Edits to a nanobody modelled against Brachybacterium cysteine--tRNA ligase

Target, cysteine--tRNA ligase from Brachybacterium (possibly a single domain): MDRQPFPLLIAWDYVLITEWYDGESYQEGPEPLLVIPASLAQALEQWSGEMGDAYADETGAVNPSRAEAHALDVRFDELVDDLRAEGFDVVQGDKWWRGR

Starting nanobody, numbered sequentially like the target: QVQLQESGGGLVQAGGSLRLSCAASGRTDGIDAMGWFRQAPGKEREFVAAVNVENGVTYNADSVKGRFTISRDNAKNTVSLQMNSLKPEDTAVYYCAAMEKLGPFVVTPVYWGQGTQVTVSS

Computed backbone of the complex, before any changes:
Amino acid sequence: MDRQPFPLLIAWDYVLITEWYDGESYQEGPEPLLVIPASLAQALEQWSGEMGDAYADETGAVNPSRAEAHALDVRFDELVDDLRAEGFDVVQGDKWWRGR
Amino acid sequence: QVQLQESGGGLVQAGGSLRLSCAASGRTDGIDAMGWFRQAPGKEREFVAAVNVENGVTYNADSVKGRFTISRDNAKNTVSLQMNSLKPEDTAVYYCAAMEKLGPFVVTPVYWGQGTQVTVSS
């Protein structure tokens, strides 16, 4: 309980985002402290970097292939599942990039 | 390089108290949090408590809430774990960890101590 006063939003907007979020609004609280294995932390950062490379054209004129986009979306789902396996109550952020 | 040395472990009766201490030495300027983990025989290493070194906010696992208090003393490279109302299920090797940020809200253990045994007899 003391690790999470609220559910933890995991999202991406050209950087990895973590926020306290109850499903309706962001919540004030102490800075989230995600104590996780180094391998999972590295995987999150790698995924975020690969997303940035794939969606580097913020205008949407150049996009990743459908296969690349799908693989990145699947990896996001897997990373959220891994965080849940570490005991975190996670709200997965919207995949807003899919509507580009 | 950061070196961590735990002290204060030992044998104690249920209901008793112990205070663990962890001294960090070396290049500590990149450390963002310090804390304690424990591992009982046949179990996974689990989080116990941590303190954010920038803002002093403390975090506790549910299993130790109200019984254990993590603190960082004036030397700022030393953290302590006051363990009160000890139970046999608290028996474990306790590890100090120094943690670094990976992004704005993620910390991960980067350096580990050698561990100190805590044994709580019934």

All structures and effects on binding below are computed estimates, not experimental measurements.

Candidate 1. The edit G103S worsened predicted affinity relative to the starting design. G103, in the binder's CDR3, had only grazed target E45, and with serine there the complex could not be modelled reliably. Glycine takes little room and permits backbone angles that other residues resist, so the loop may have needed either property. The starting design remained the running best.

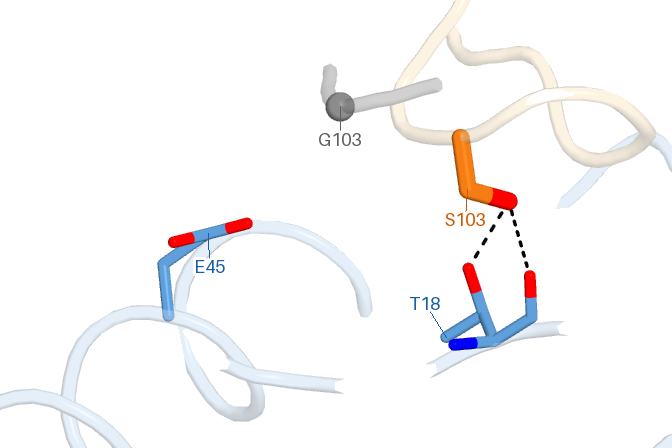
G103S near target T18 and E45, with the old side chain in gray, the new one in orange and target residues in blue. Throughout, dashed lines are the polar contacts of just the one model drawn; the text counts only contacts that most of the models share.

Candidate 2. The V107W variant showed essentially unchanged predicted binding. In CDR3, V107 had rested against target L33 and V35 and formed main-chain hydrogen bonds with target L34 and I36. Tryptophan kept those bonds and the L33 contact but lost V35, while binder Y59 gained contacts with target E31 and P32. The backbone pairing may have mattered more than side-chain size. The edit was not retained.

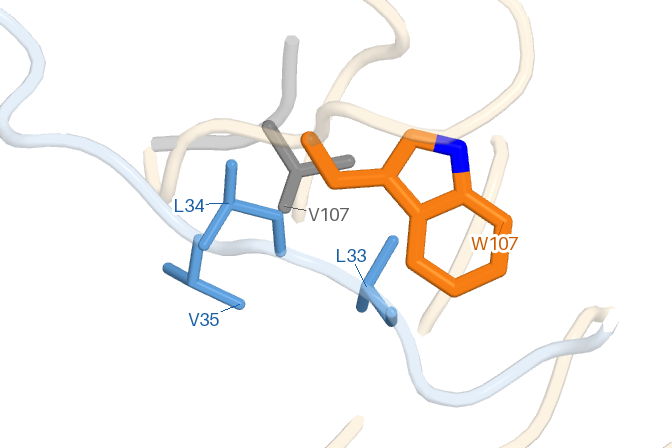
V107W beside target L33, L34 and V35.

Candidate 3. Modelling of L102H with F105Y indicated impaired binding. Within CDR3, L102 had touched A41 on a target helix, and F105 had lain against target T18 while pairing its backbone with target L34. The variant had no dependable pose. Both edits added polar groups to hydrophobic side chains, which may have been costly to bury, but their effects could not be separated. Neither was kept.

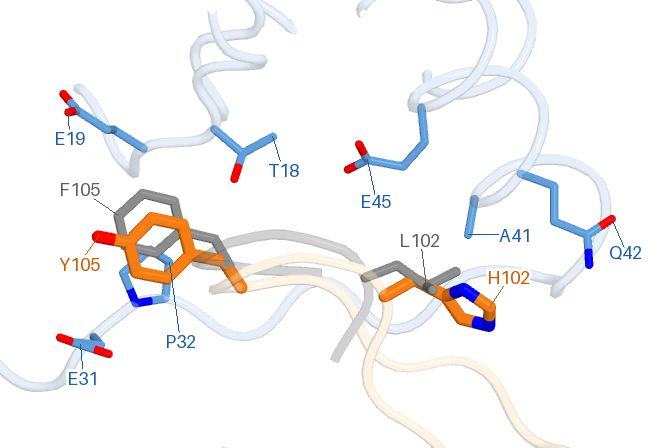
L102H and F105Y with target T18, E19, E31, P32, A41, Q42 and E45.

Candidate 4. Under A50R and V107I, the predicted interface became weaker. A50, in CDR2, had made only marginal contact with target L33, while V107 had paired with the target's L34 and I36 backbone. No credible complex emerged. Since position 107 had accommodated tryptophan, a long, charged arginine near a target leucine was the likelier problem, although it was not tested alone. Both edits were dropped.

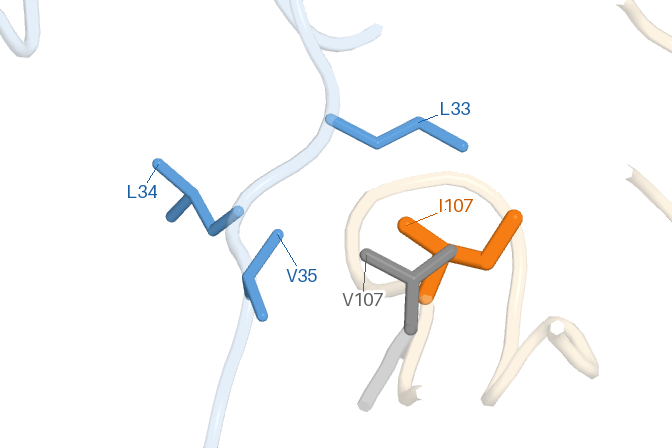
V107I beside target L33, L34 and V35.

Candidate 5. With Y59W and E100K, predicted affinity improved. In CDR2, Y59 had contacted target L33; tryptophan extended over target P32 as well and hydrogen-bonded to the backbone of target E31. In CDR3, E100 had lacked a stable partner, whereas lysine formed a salt bridge with target E45. The backbones of binder L102 and G103 also gained hydrogen bonds to target T18. A broader ring and a positive charge near an acidic target both plausibly helped, but this comparison could credit neither alone. The candidate became the running best.

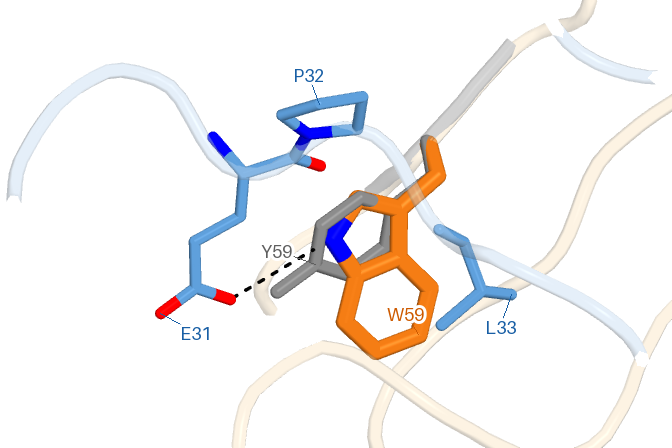
Y59W with target E31, P32 and L33, the earlier binder superposed on the variant's pose.

Candidate 6. The variant carrying G103N and P104L showed greatly reduced predicted binding. In CDR3, the G103 backbone had hydrogen-bonded to target T18, and P104 had sat against target E19. The model could not place the variant with confidence. Replacing adjacent glycine and proline residues probably altered the turn of the loop, though the share of each edit was unknown. The running best was unchanged.

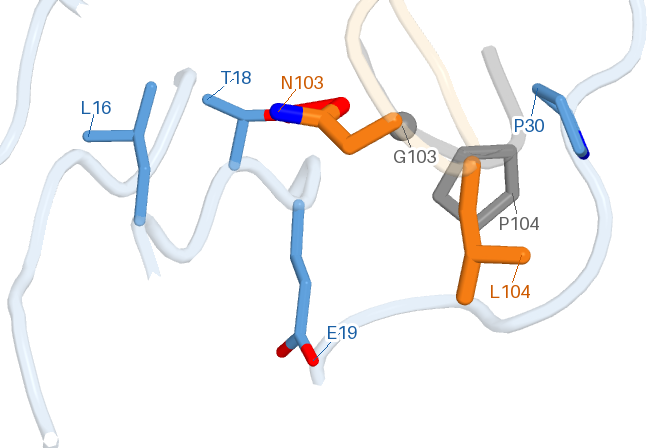
G103N and P104L with target L16, T18, E19 and P30.

Candidate 7. For P104R, the model predicted greatly improved binding. Arginine kept proline's contact with target E19, formed salt bridges with target E19 and E28, and made a hydrogen bond from its backbone to target T18. Elsewhere, binder M99, K101 and L102 gained contacts with target V35, L33 and L16, respectively, while the binder's K100 salt bridge and G103 hydrogen bond disappeared. Charge complementarity was one possible cause. Another was the removal of proline, which restricts the backbone and has no amide hydrogen to donate. P104R was carried into the running best.

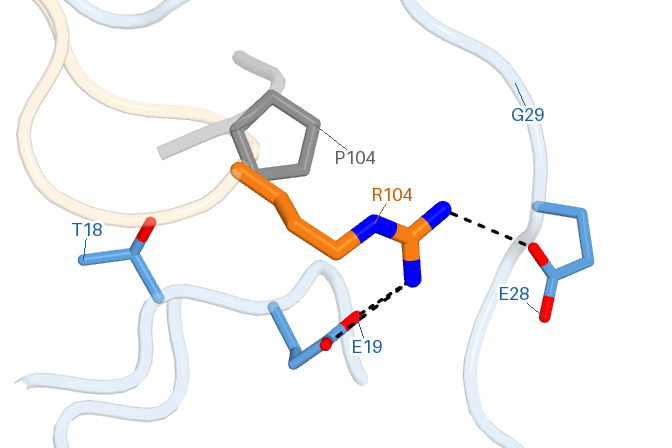
P104R with target T18, E19, E28 and G29.

Candidate 8. Under F105R, the modelled interface became stronger. In the running best, F105 had lain against target E19 and W20, with its backbone hydrogen-bonded to target T18 and L34. Arginine preserved these interactions, added packing against target L8 and T18, and hydrogen-bonded to the backbone of target Q27. Binder residues 104 and 105 both now paired with the main chain of target T18. Arginine's long aliphatic stem apparently replaced the ring's packing, while its polar tip supplied a bond that phenylalanine could not. This candidate became the running best.

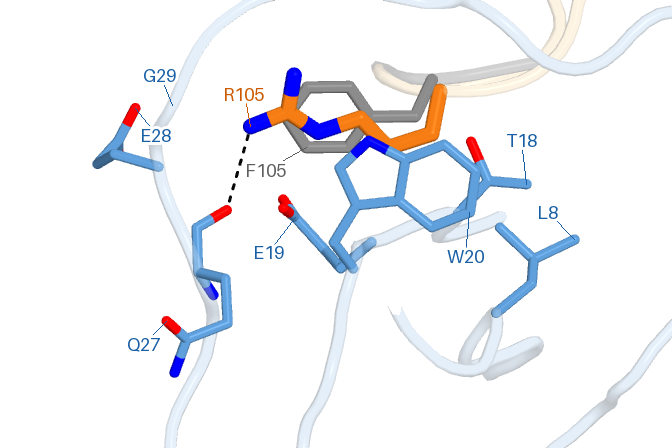
F105R with target L8, T18, E19, W20, Q27, E28 and G29.

Candidate 9. After W59L, predicted affinity was roughly maintained. W59 had by now covered target E31, P32 and L33 and hydrogen-bonded to the L33 backbone; leucine contacted target R3 instead. Binder N52 and V57 gained contacts with target L33 and P32, respectively, which may have compensated. Binder F47 lost its contact with target D2, and binder D62 came close to that similarly charged residue. Tryptophan was retained.

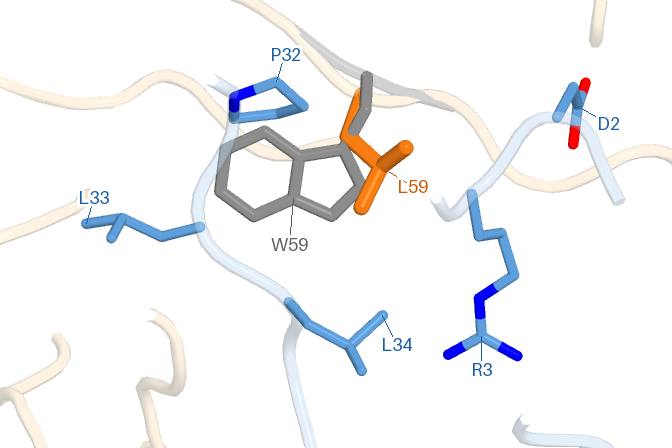
W59L with target D2, R3, P32, L33 and L34, the earlier binder superposed on the variant's pose.

Candidate 10. The W59Y variant, which restored the original residue, showed reduced predicted binding. Tyrosine kept the packing on target P32 and L33 and the hydrogen bond to the L33 backbone, but exchanged target E31 for R3. Binder N52 gained a contact with target L33, and binder R105 a bond to the backbone of target G29. The result suggested that tryptophan had contributed to the gain in candidate 5. The contacts did not explain why tyrosine fell short when leucine, which also lost E31, did not. W59 stayed.

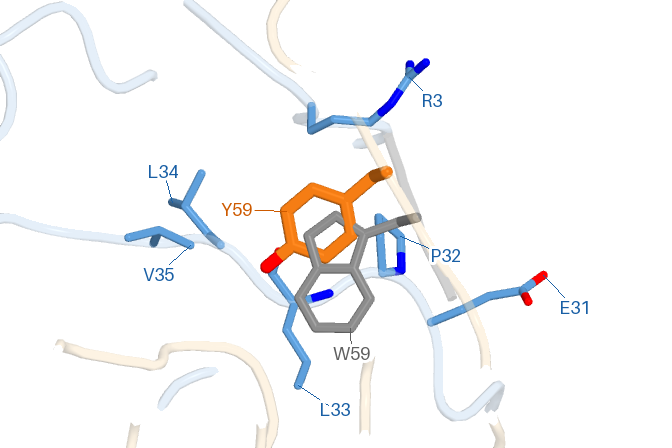
W59Y with target R3, E31, P32, L33, L34 and V35.

Candidate 11. Modelling of L102V with R104N indicated essentially unaltered binding. L102 had reached target L16, A41, L44 and E45; the shorter valine kept A41, E45 and the backbone bond to target T18. At position 104, asparagine gave up the salt bridges but hydrogen-bonded to target E19 and preserved the backbone bonds to T18. Binder T108 gained packing on target A38. The surviving backbone interactions may have been enough to hold the loop in place. Neither edit was adopted.

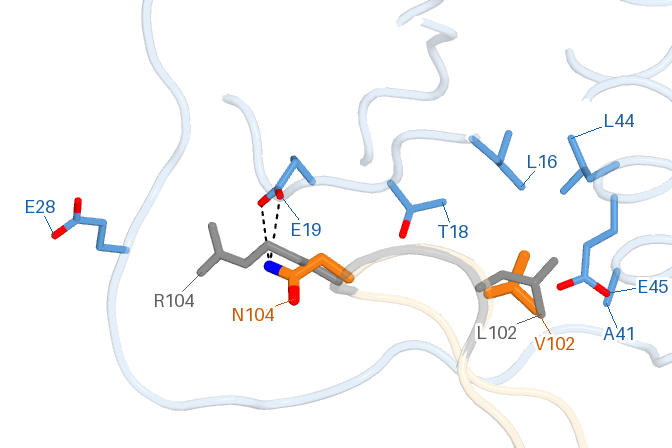
L102V and R104N with target L16, T18, E19, E28, A41, L44 and E45.

Candidate 12. Under R104N alone, the predicted interface became neither clearly stronger nor weaker. Asparagine again replaced the salt bridges to target E19 and E28 with a hydrogen bond to E19, keeping its packing there and the backbone bonds to target T18. Binder R105 gained a bond to the backbone of target G29. Positive charge at 104 thus appeared dispensable, at least with R105 present, and the gain from P104R may have owed more to removing proline. The running best kept R104.

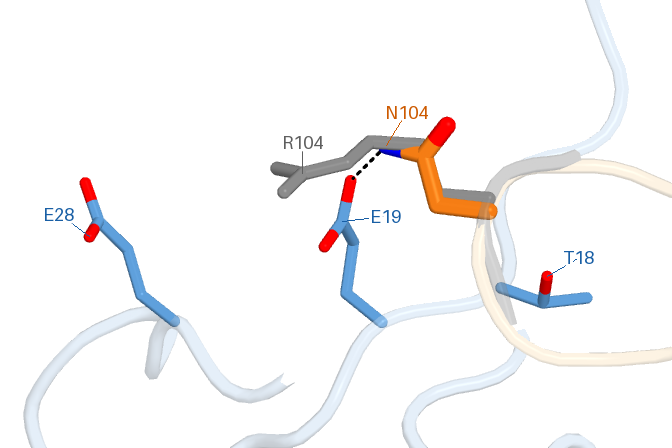
R104N with target T18, E19 and E28.

Candidate 13. With N52K and P109L, predicted affinity worsened sharply. N52, in CDR2, had hydrogen-bonded to target E31, and P109, in CDR3, had rested on target V35. No reliable pose was obtained. Although lysine might be expected to suit a glutamate, it may have been too long for the site, or the loss of proline may have loosened CDR3. The pair left the cause unresolved and was discarded.

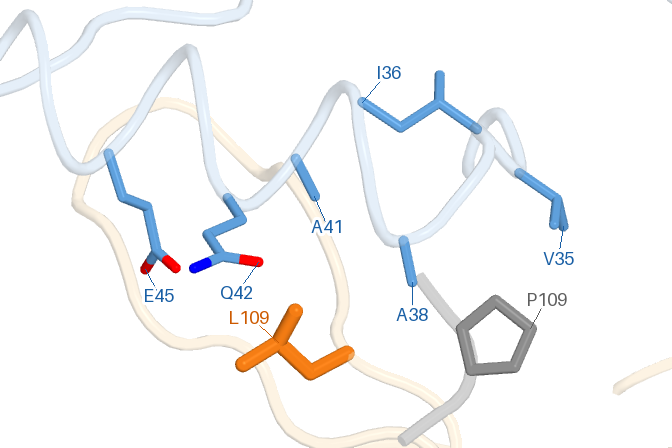
P109L with target V35, I36, A38, A41, Q42 and E45, the variant superposed on the earlier design's pose.

Candidate 14. The N52Y variant showed weaker predicted binding. Tyrosine lay against target E31 without reproducing asparagine's hydrogen bond, and binder F47 lost contact with target D2. A short polar side chain seemed better matched to this glutamate than a bulky ring. N52 was kept.

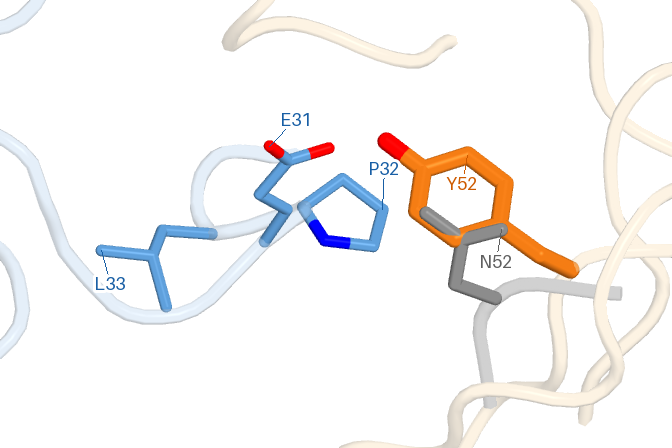
N52Y with target E31, P32 and L33.

Candidate 15. For K101L with V107Y, the model predicted severely impaired binding. In CDR3, K101 had contacted target L33, whereas leucine found no consistent partner. Tyrosine at 107 kept the main-chain bonds to target L34 and I36 but moved from target L33 and V35 to P32. Binder K100 regained its salt bridge with target E45. However, binder W59 and R105 lost their bonds to the backbones of target L33 and L34, respectively, and binder L102 lost target L44. Disturbed packing around L33 may have spread across the interface. Because tryptophan had been tolerated at 107 in the starting design, bulk alone was not a sufficient explanation, and neither edit could be singled out. Both were dropped.

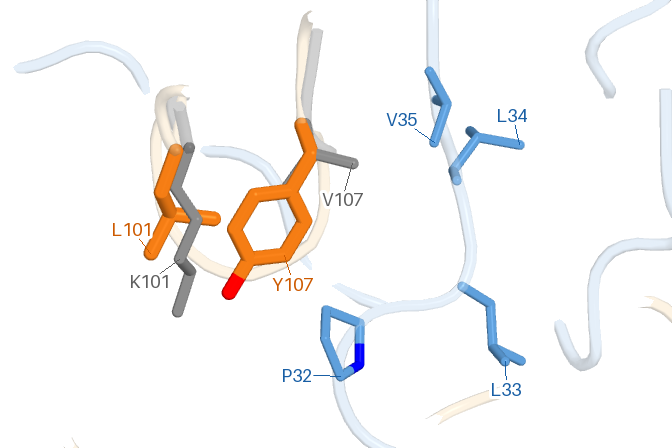
K101L and V107Y with target P32, L33, L34 and V35.

Candidate 16. Under G103N alone, the predicted interface became much weaker. Glycine had only brushed target L16 and T18. Asparagine packed against target I17 and T18 and hydrogen-bonded to T18 and to the L16 and T18 backbone. Meanwhile, binder L102 lost its backbone bond to T18, and binder R104 and R105 lost their main-chain pairing with it. The new side chain appeared to displace the loop's own backbone from the target strand, consistent with the poor predictions for every replacement of this glycine. The edit was not retained.

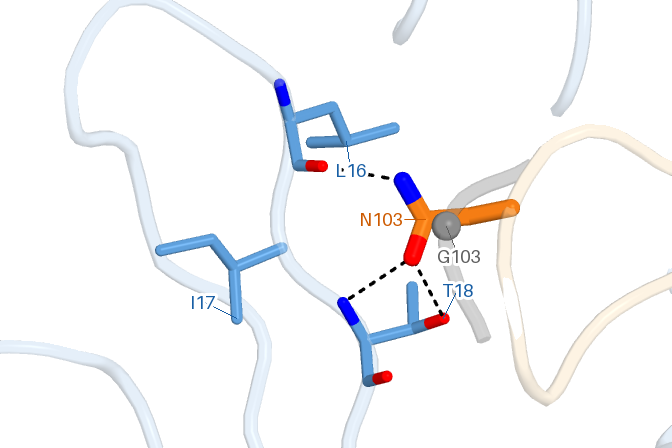
G103N with target L16, I17 and T18.

The best design overall was candidate 8, which carried Y59W, E100K, P104R and F105R. It had a confidently modelled interface and far better predicted binding than the starting design.

Final sequence: QVQLQESGGGLVQAGGSLRLSCAASGRTDGIDAMGWFRQAPGKEREFVAAVNVENGVTWNADSVKGRFTISRDNAKNTVSLQMNSLKPEDTAVYYCAAMKKLGRRVVTPVYWGQGTQVTVSS

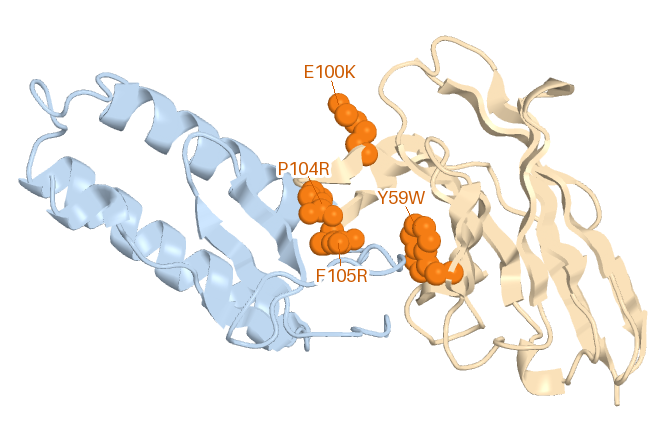
The whole final complex, with the target in pale blue, the binder in pale orange and side chains that differ from the start as orange spheres.

The predictions favored a binder whose CDR3 backbone paired with the target at T18, through positions 104 and 105, and at L34 and I36, through positions 105 and 107. Glycine was preferred at 103. At 104, arginine outperformed proline and neutral asparagine matched arginine, while 105 favored a long side chain able to pack and donate hydrogen bonds. Leucine at 102 covered target L16 and the helix around A41, although valine was tolerated. Binder V106, V107, T108 and P109 supplied compact packing along target V35 and I36, with T108 also bonding to the target backbone. In CDR2, the predictions favored asparagine at 52, facing target E31, and tryptophan or leucine over tyrosine at 59.

The changes most clearly disfavored were a side chain at 103 and tyrosine at 52 or 59. A50R, L102H, F105Y, P104L, N52K, P109L, K101L, V107I and V107Y appeared only in unfavorable pairs, so their individual effects remained uncertain. New side-chain contacts were not predicted to compensate when the backbone pairing with the target was disrupted.